Single substitutions in a minibinder against a SpoVG family protein

The target was a SpoVG family protein from Candidatus Saccharibacteria, with the sequence: MVVSEVNVTPVKPNNGLIAIASVVLDDSIYLNSIAVYTKLDGSYRLLYPTKQVGNKSVGYHYPINRLTSRLIEDAVFKKCSELFEGSSNDRHGKNTPDL

The starting design was a helical minibinder of 72 residues: SPAEEALIRRVLEKFIPKMKAKLGLGATAMEAQENSAEVLREIAKEEGVSYEELAKYVLYFPNQFLNYIDAQ

Folding the sequences together gives this model.
Amino acid sequence: MVVSEVNVTPVKPNNGLIAIASVVLDDSIYLNSIAVYTKLDGSYRLLYPTKQVGNKSVGYHYPINRLTSRLIEDAVFKKCSELFEGSSNDRHGKNTPDL
Amino acid sequence: SPAEEALIRRVLEKFIPKMKAKLGLGATAMEAQENSAEVLREIAKEEGVSYEELAKYVLYFPNQFLNYIDAQ
């Protein structure tokens, strides 16, 4: 499986949400609207888009195994590091993840 | 608001144990997301608030449960 065309668009921080991501799988399938959150230790987490159906939320698109999930995470988190942590004094790279 | 923040804290205190009982500590992010709305509706009834007041936090809560799992 090939992950390509990784895009990370920052948003105004909101309850841990910091960006929206998209990727292309195998040059063939576009996965968009992937939410990027911060974890407590400052690392990242992906939450995939869902729709409310009855009492449950149903995923639109998401990886169904750990290997695929990790491949997408590795690609997106690399881009996140470049955007938010930069090679120098990026404001987001300080001790407080907000502000 | 301070009142809304206090409500969200109370809801979170109930949410984590209910999610742990429902999914265990091996839950994936998608499993946490898929089950959060049902648990929040249950808590809304217990707290005497509408689910609509909690619905704007529907991604916050599964993220907090996943943070709890990471800390274990």
């Amino acid at each position: 499986m090939v992950v390509s065309e990784v895009n990370v668009t920052p948003v105004k921080p909101n309850n841990g949400l910091i960006a929206i991501a998209s990727v292309v799988l195998d040059d063939s399938i576009y996965l968009n609207s992937i939410a990027v959150y911060t974890k407590l230790d400052g690392s990242y987490r992906l939450l995939y888009p869902t729709k409310q159906v009855g009492n449950k939320s149903v995923g639109y698109h998401y990886p169904i195994n750990r290997l695929t999930s990790r491949l997408i995470e590795d690609a997106v988190f690399k881009k996140c590091s470049e955007l938010f942590e930069g090679s120098s004094n990026d404001r987001h790279g300080k001790n407080t993840p907000d502000l | 608001s301070p009142a809304e923040e206090a409500l969200i804290r109370r809801v979170l205190e109930k949410f984590i144990p209910k999610m742990k009982a429902k999914l265990g500590l091996g839950a994936t992010a998608m499993e946490a997301q898929e089950n959060s709305a049902e648990v929040l509706r249950e808590i809304a009834k217990e707290e005497g608030v509408s689910y609509e007041e909690l619905a704007k936090y529907v991604l916050y809560f599964p993220n907090q449960f996943l943070n709890y799992i990471d800390a274990q």

The site lay across the target's strands and adjoining loops. From binder helix 2, Met30 rested against target Thr50, Gly59 and Tyr62, Gln33 met Leu47, Tyr48 and Thr50, and Glu34 and Glu38 made main-chain hydrogen bonds with Ser57 and Asn55, respectively. From binder helix 4, Leu59 covered target Tyr37 and Leu47, Tyr60 touched Asn15, and Asn67 lay against Leu40. Binder Asn63, Leu66, Asn67 and Asp70 gathered around target Arg45, and Asp70 also formed a salt bridge with target Lys39.

All structures and binding effects described here were predicted by computation, and none was measured. Each round made one substitution in the incumbent, the best design so far, and only a superior variant replaced it.

Round 1. Leu66Glu was inferior to the starting design by the score. Leu66, in binder helix 4, had lain against target Arg45 and hydrogen-bonded to it through the backbone. With glutamate there, the binder could not be placed reliably on the target. An acid can pair with arginine, but the result suggested that nonpolar contact mattered more at this position.

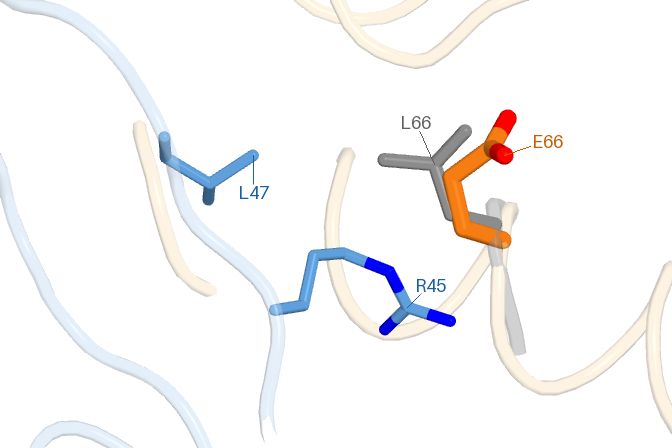
Leu66Glu is shown with the old side chain in gray, the new one in orange, and target Arg45 and Leu47 in blue. Throughout, dashed lines are the polar contacts of just the one model drawn; the text goes by what most predictions agree on, which may be fewer bonds.

Round 2. Val58Glu had a positive predicted effect, and the variant became the incumbent. Neither residue at this helix 4 position kept a stable contact with the target, so the contacts did not explain the gain. Glutamate suits a helix better than β-branched valine, and its charge may have complemented a site bearing several basic residues.

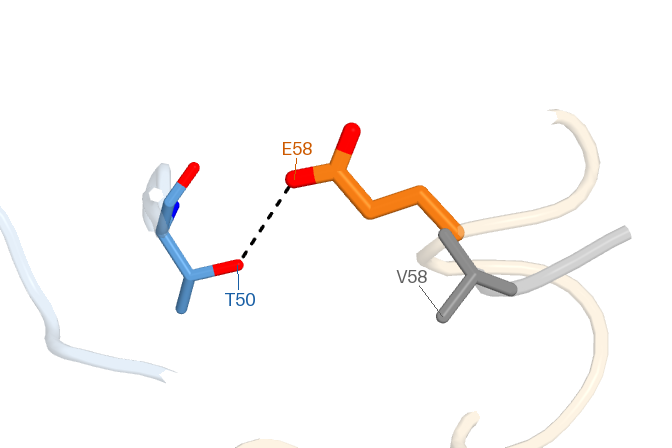
Val58Glu is shown with target Thr50.

Round 3. Leu66Phe was far inferior by the score. Whereas leucine had fitted against target Arg45, the phenylalanine variant had no dependable binding mode. Nonpolar character alone was apparently insufficient, and the rigid ring may have been too bulky for the space.

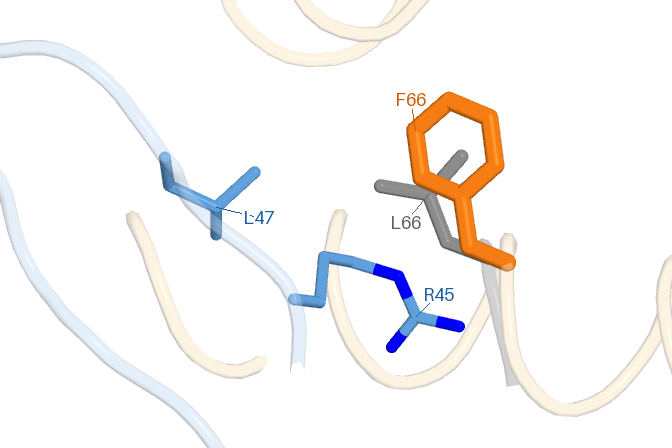
Leu66Phe appears beside target Arg45 and Leu47.

Round 4. Arg41His was superior by the score and was carried forward with Glu58. In binder helix 2, arginine had hydrogen-bonded to target Gln52 and leaned on Asn55, while histidine only grazed both. Elsewhere, binder Glu38 gained a salt bridge with target Lys56, and binder Lys22 came near that same lysine despite their like charges. Removing a long, positive side chain may have allowed Lys56 to settle against the binder.

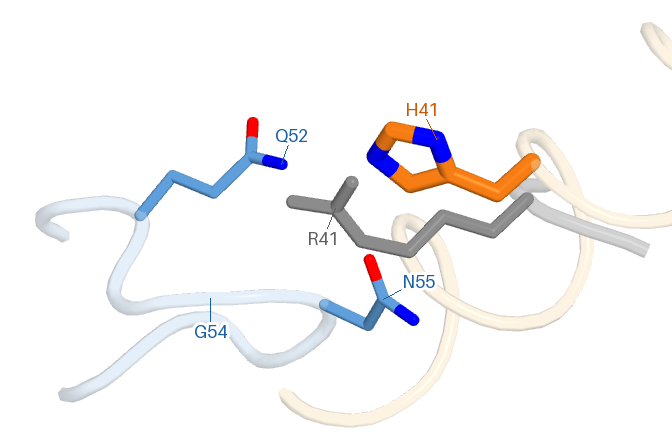
Arg41His is drawn with target Gln52, Gly54 and Asn55.

Round 5. The predicted effect of Asn63Glu was strongly negative. Asn63, in binder helix 4, had rested on target Tyr37 and hydrogen-bonded to Arg45 through both backbone and side chain. No trustworthy placement emerged for the variant. The longer, charged glutamate probably could not reproduce this compact polar arrangement, even with an arginine nearby.

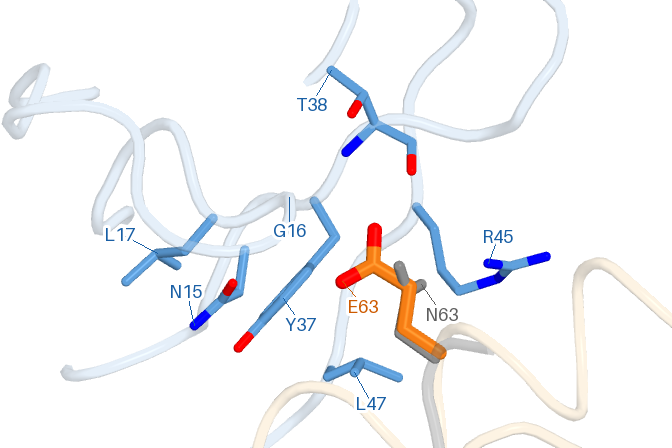
Asn63Glu is overlaid on the earlier design's pose, among target residues including Tyr37, Thr38, Arg45 and Leu47.

Round 6. Glu58Pro was inferior by a wide margin in the score. Glutamate had only brushed target Leu17, and proline made no lasting contact. Binder His41 gained a hydrogen bond to target Asn55, but target Lys56 lost its hydrogen bond with binder Asn35, its salt bridge with Glu38 and its proximity to Lys22. Proline lacks the amide hydrogen that a helix uses, so it may have distorted helix 4 and shifted the binder's fit.

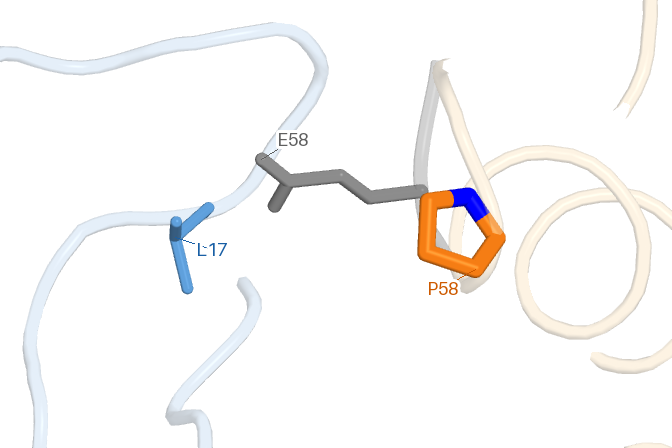
Glu58Pro is shown with target Leu17.

Round 7. Gln33Tyr had a large negative predicted effect. From binder helix 2, glutamine had lain across target Leu47 and Thr50 while hydrogen-bonding to the backbone of Tyr48. The variant's position on the target was uncertain. A broad aromatic ring was probably unable to occupy the same space and supply the same bond.

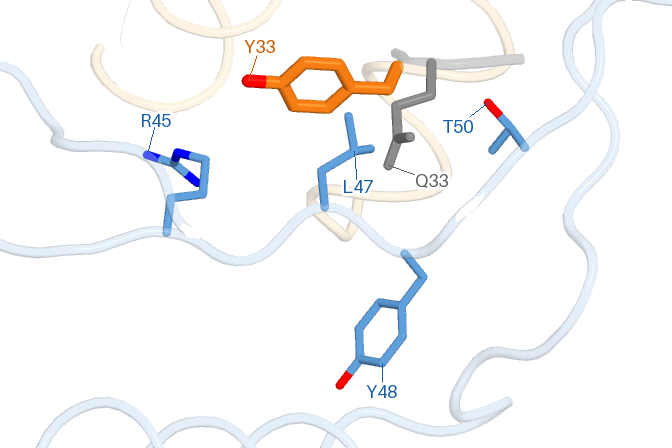
Gln33Tyr appears with target Arg45, Leu47, Tyr48 and Thr50.

Round 8. Leu66Val was greatly inferior by the score. Leucine had contacted target Arg45, but valine, like glutamate and phenylalanine, left the complex without a reliable model. Valine is shorter and less suited to a helix. Together, the variants suggested that this position depended on leucine's particular reach and shape.

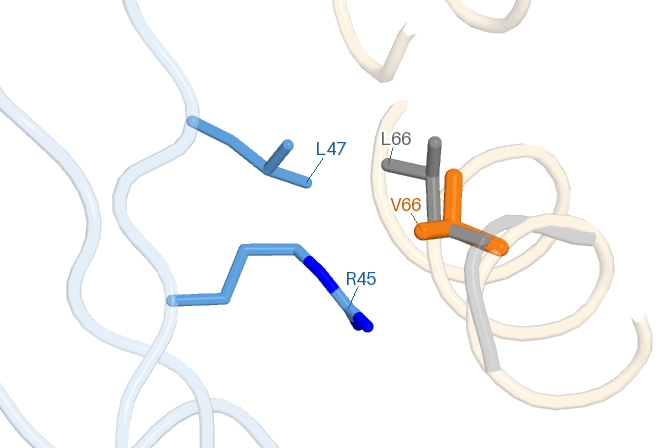
Leu66Val is drawn beside target Arg45 and Leu47.

Round 9. For Glu34Tyr, the predicted effect was negative. The main-chain hydrogen bond from this helix 2 position to target Ser57 survived, and the new ring lay against target Lys56. However, binder Met30 lost contact with target Thr50 and Gly59. The added contact may have come at the expense of more useful packing one helical turn away.

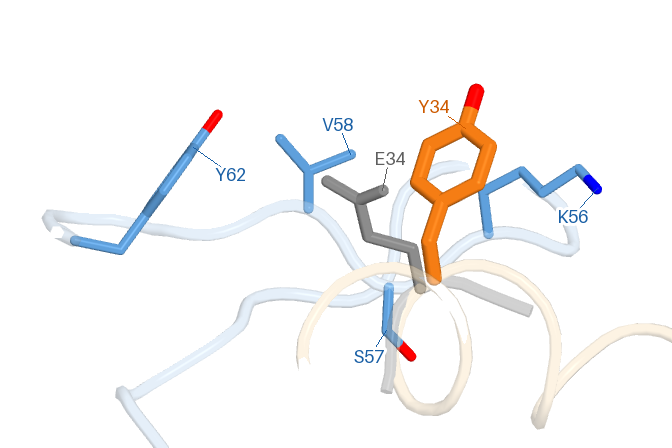
Glu34Tyr is shown with target Lys56, Ser57, Val58 and Tyr62.

Round 10. Gln33Leu was inferior by the score. Leucine retained the packing against target Leu47 and Thr50 but could not hydrogen-bond to the Tyr48 backbone. Binder Met30 again left target Thr50 and Gly59, binder Lys22 was no longer near target Lys56, and binder His41 gained a hydrogen bond to target Asn55. Taken with the tyrosine result, this suggested that glutamine's slender shape and polar tip both helped to seat helix 2.

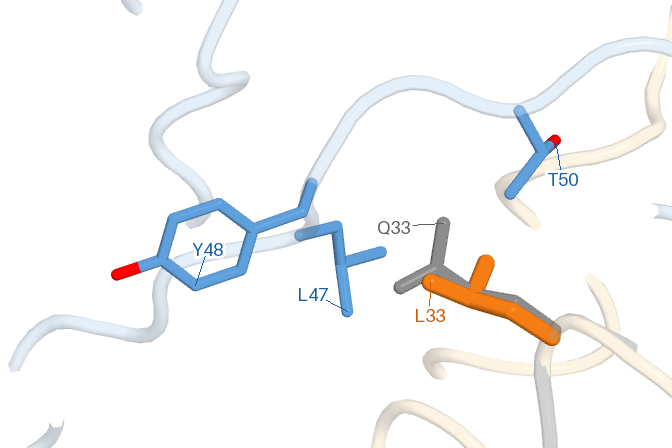
Gln33Leu appears with target Leu47, Tyr48 and Thr50.

Round 11. Glu47Leu produced a negative predicted effect. Neither side chain at this helix 2 position engaged the target consistently. The only interface change was the separation of binder Lys22 from target Lys56, which did not account for the loss. Exchanging a charged group for a greasy one may have been unfavorable for the binder itself.

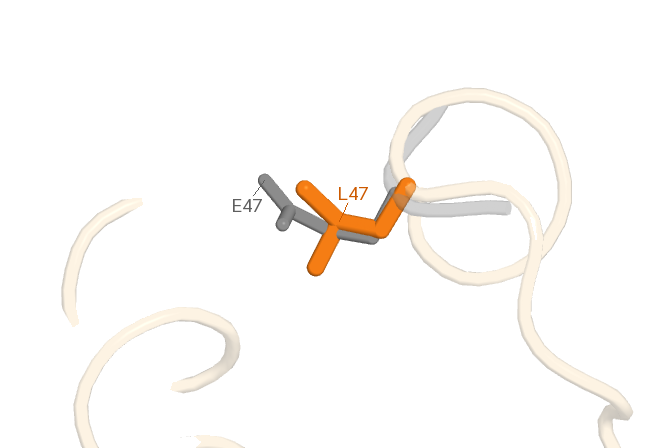
Glu47Leu is shown with no target residue near enough to draw.

Round 12. Pro62Val was superior by the score and joined Glu58 and His41 in the incumbent. Neither proline nor valine held a persistent target contact, so the interface offered no direct explanation. Restoring a backbone amide hydrogen may have steadied helix 4 next to binder Asn63 and the other residues facing target Arg45.

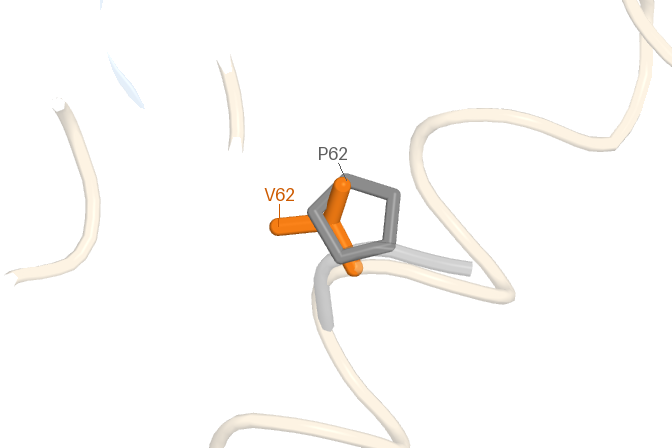
Pro62Val is shown without target residues, none being close enough to include.

Round 13. The predicted effect of Lys22Asn was negative. Lysine, in binder helix 1, had sat near the like-charged target Lys56, whereas asparagine made no regular contact. This removed a possible repulsion, but the salt bridge between binder Glu38 and target Lys56 also disappeared. That loss may have outweighed any relief.

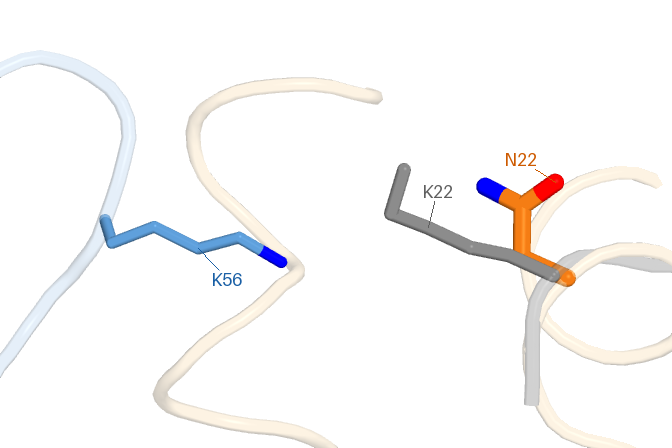
Lys22Asn is drawn with target Lys56.

Round 14. Met30Arg was inferior to the incumbent by the score. Methionine had spanned target Thr50, Gly59 and Tyr62, and arginine kept only Tyr62. Binder Glu34 and Asn35 lost their hydrogen bonds to target Ser57 and Lys56, respectively, and binder Lys22 parted from Lys56. New contacts linked binder Ala37 to target Lys56, Glu58 to Ser57, and Val62 to Leu47, but apparently did not compensate. The uncharged patch seemed better matched to flexible, nonpolar methionine.

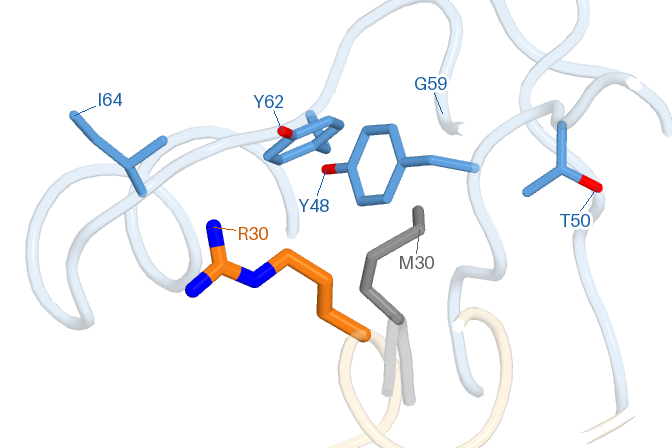
Met30Arg appears among target Tyr48, Thr50, Gly59, Tyr62 and Ile64.

Round 15. Asn35Asp was about level with the incumbent by the score and was not retained. At this helix 2 position, a hydrogen bond to target Lys56 became a salt bridge. Binder Tyr57 gained contact with target Asn15, and binder Lys22 was no longer close to target Lys56. A further negative charge may have added little where binder Glu38 already paired with that lysine.

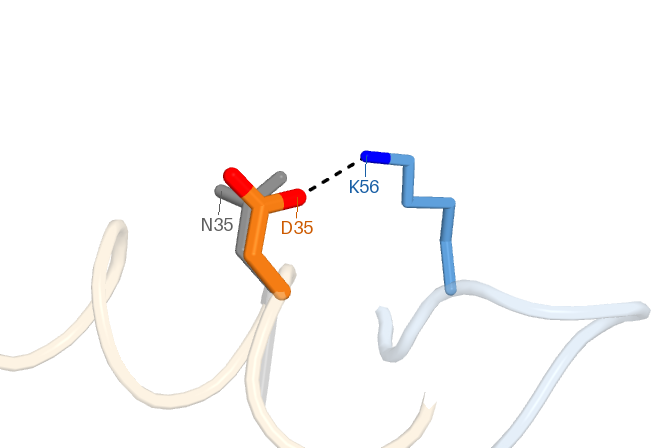
Asn35Asp is shown beside target Lys56.

Round 16. Tyr60Phe had an essentially neutral predicted effect, and the incumbent stood. In binder helix 4, phenylalanine preserved tyrosine's contact with target Asn15 and also reached Pro97. The tyrosine hydroxyl therefore appeared dispensable, and the extra contact brought no evident benefit.

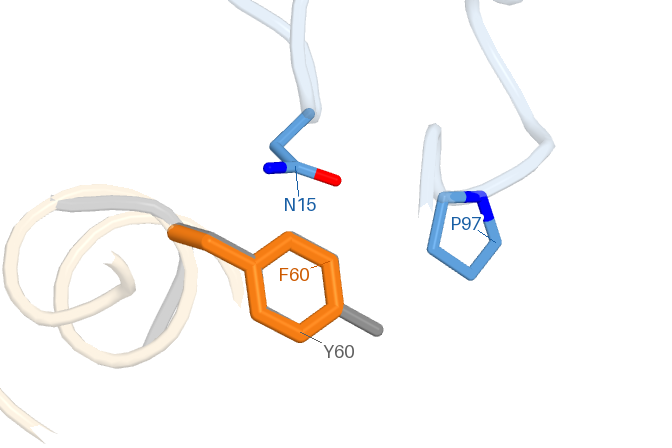
Tyr60Phe is drawn with target Asn15 and Pro97.

Round 17. Tyr60Ile was far inferior by the score. Isoleucine still touched target Asn15, and binder Glu58 gained a hydrogen bond to target Ser57. However, binder Met30 came away from target Thr50 and Gly59, as did binder Lys22 from target Lys56. Since phenylalanine had been tolerated, a flat aromatic ring here probably supported an overall fit that a branched aliphatic chain could not.

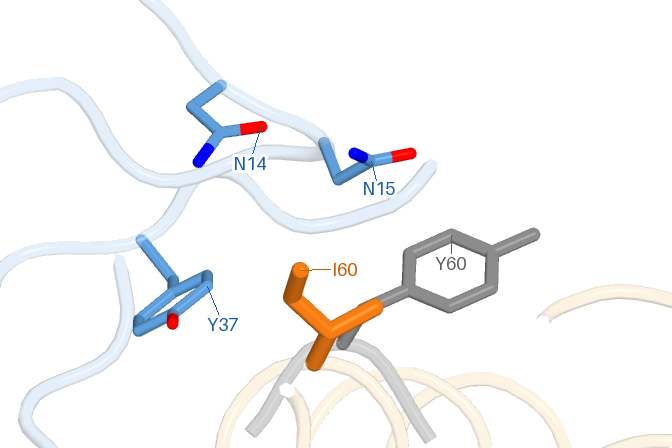
Tyr60Ile appears with target Asn14, Asn15 and Tyr37.

The best design overall carried Val58Glu, Arg41His and Pro62Val. It was far superior to the starting design by the score, and its interface was predicted with confidence.

Its sequence was: SPAEEALIRRVLEKFIPKMKAKLGLGATAMEAQENSAEVLHEIAKEEGVSYEELAKYELYFVNQFLNYIDAQ

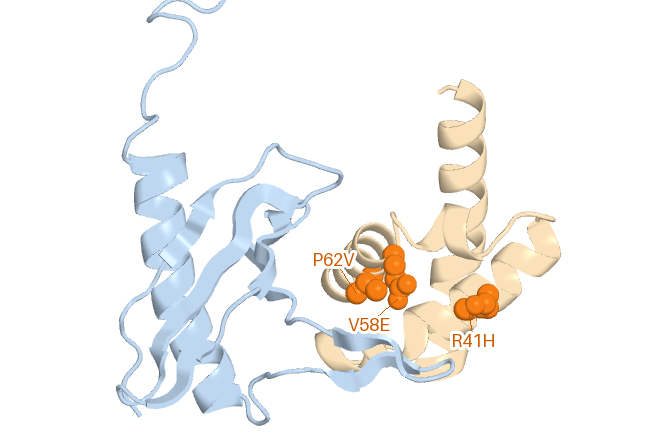
The whole final complex is shown with the target in pale blue, the binder in pale orange, and side chains that differ from the start as orange spheres.

The predictions favored a binder that engaged this target through helices 2 and 4. On helix 4, they preferred a short, neutral amide at position 63, which in the final model contacted target Tyr37, Thr38 and Arg45. They also preferred leucine at 66 against target Arg45 and an aromatic ring at 60 against target Asn15. Nonpolar Leu59, hydrogen-bonding Asn67 and acidic Asp70 completed this face of the binder, although none was varied, so their importance was inferred from contacts alone.

On helix 2, the predictions favored methionine at 30 across target Thr50, Gly59 and Tyr62, and glutamine at 33 reaching the target Tyr48 backbone. Every variant modelled as losing the packing of position 30 against Thr50 and Gly59 was inferior. Glutamate was preferred to tyrosine at 34. Target Lys56 appeared well served by binder Glu38 together with either asparagine or aspartate at 35.

The predicted gains came from the margins of the interface or beyond it: histidine at 41, and glutamate at 58 and valine at 62, both positions where proline fared worse. The predictions disfavored glutamate at 63 or 66 despite the neighboring target arginine, a larger or smaller nonpolar residue at 66, tyrosine or leucine at 33, arginine at 30 and isoleucine at 60. They also favored keeping binder Lys22 and Glu47, although neither made an attractive contact with the target.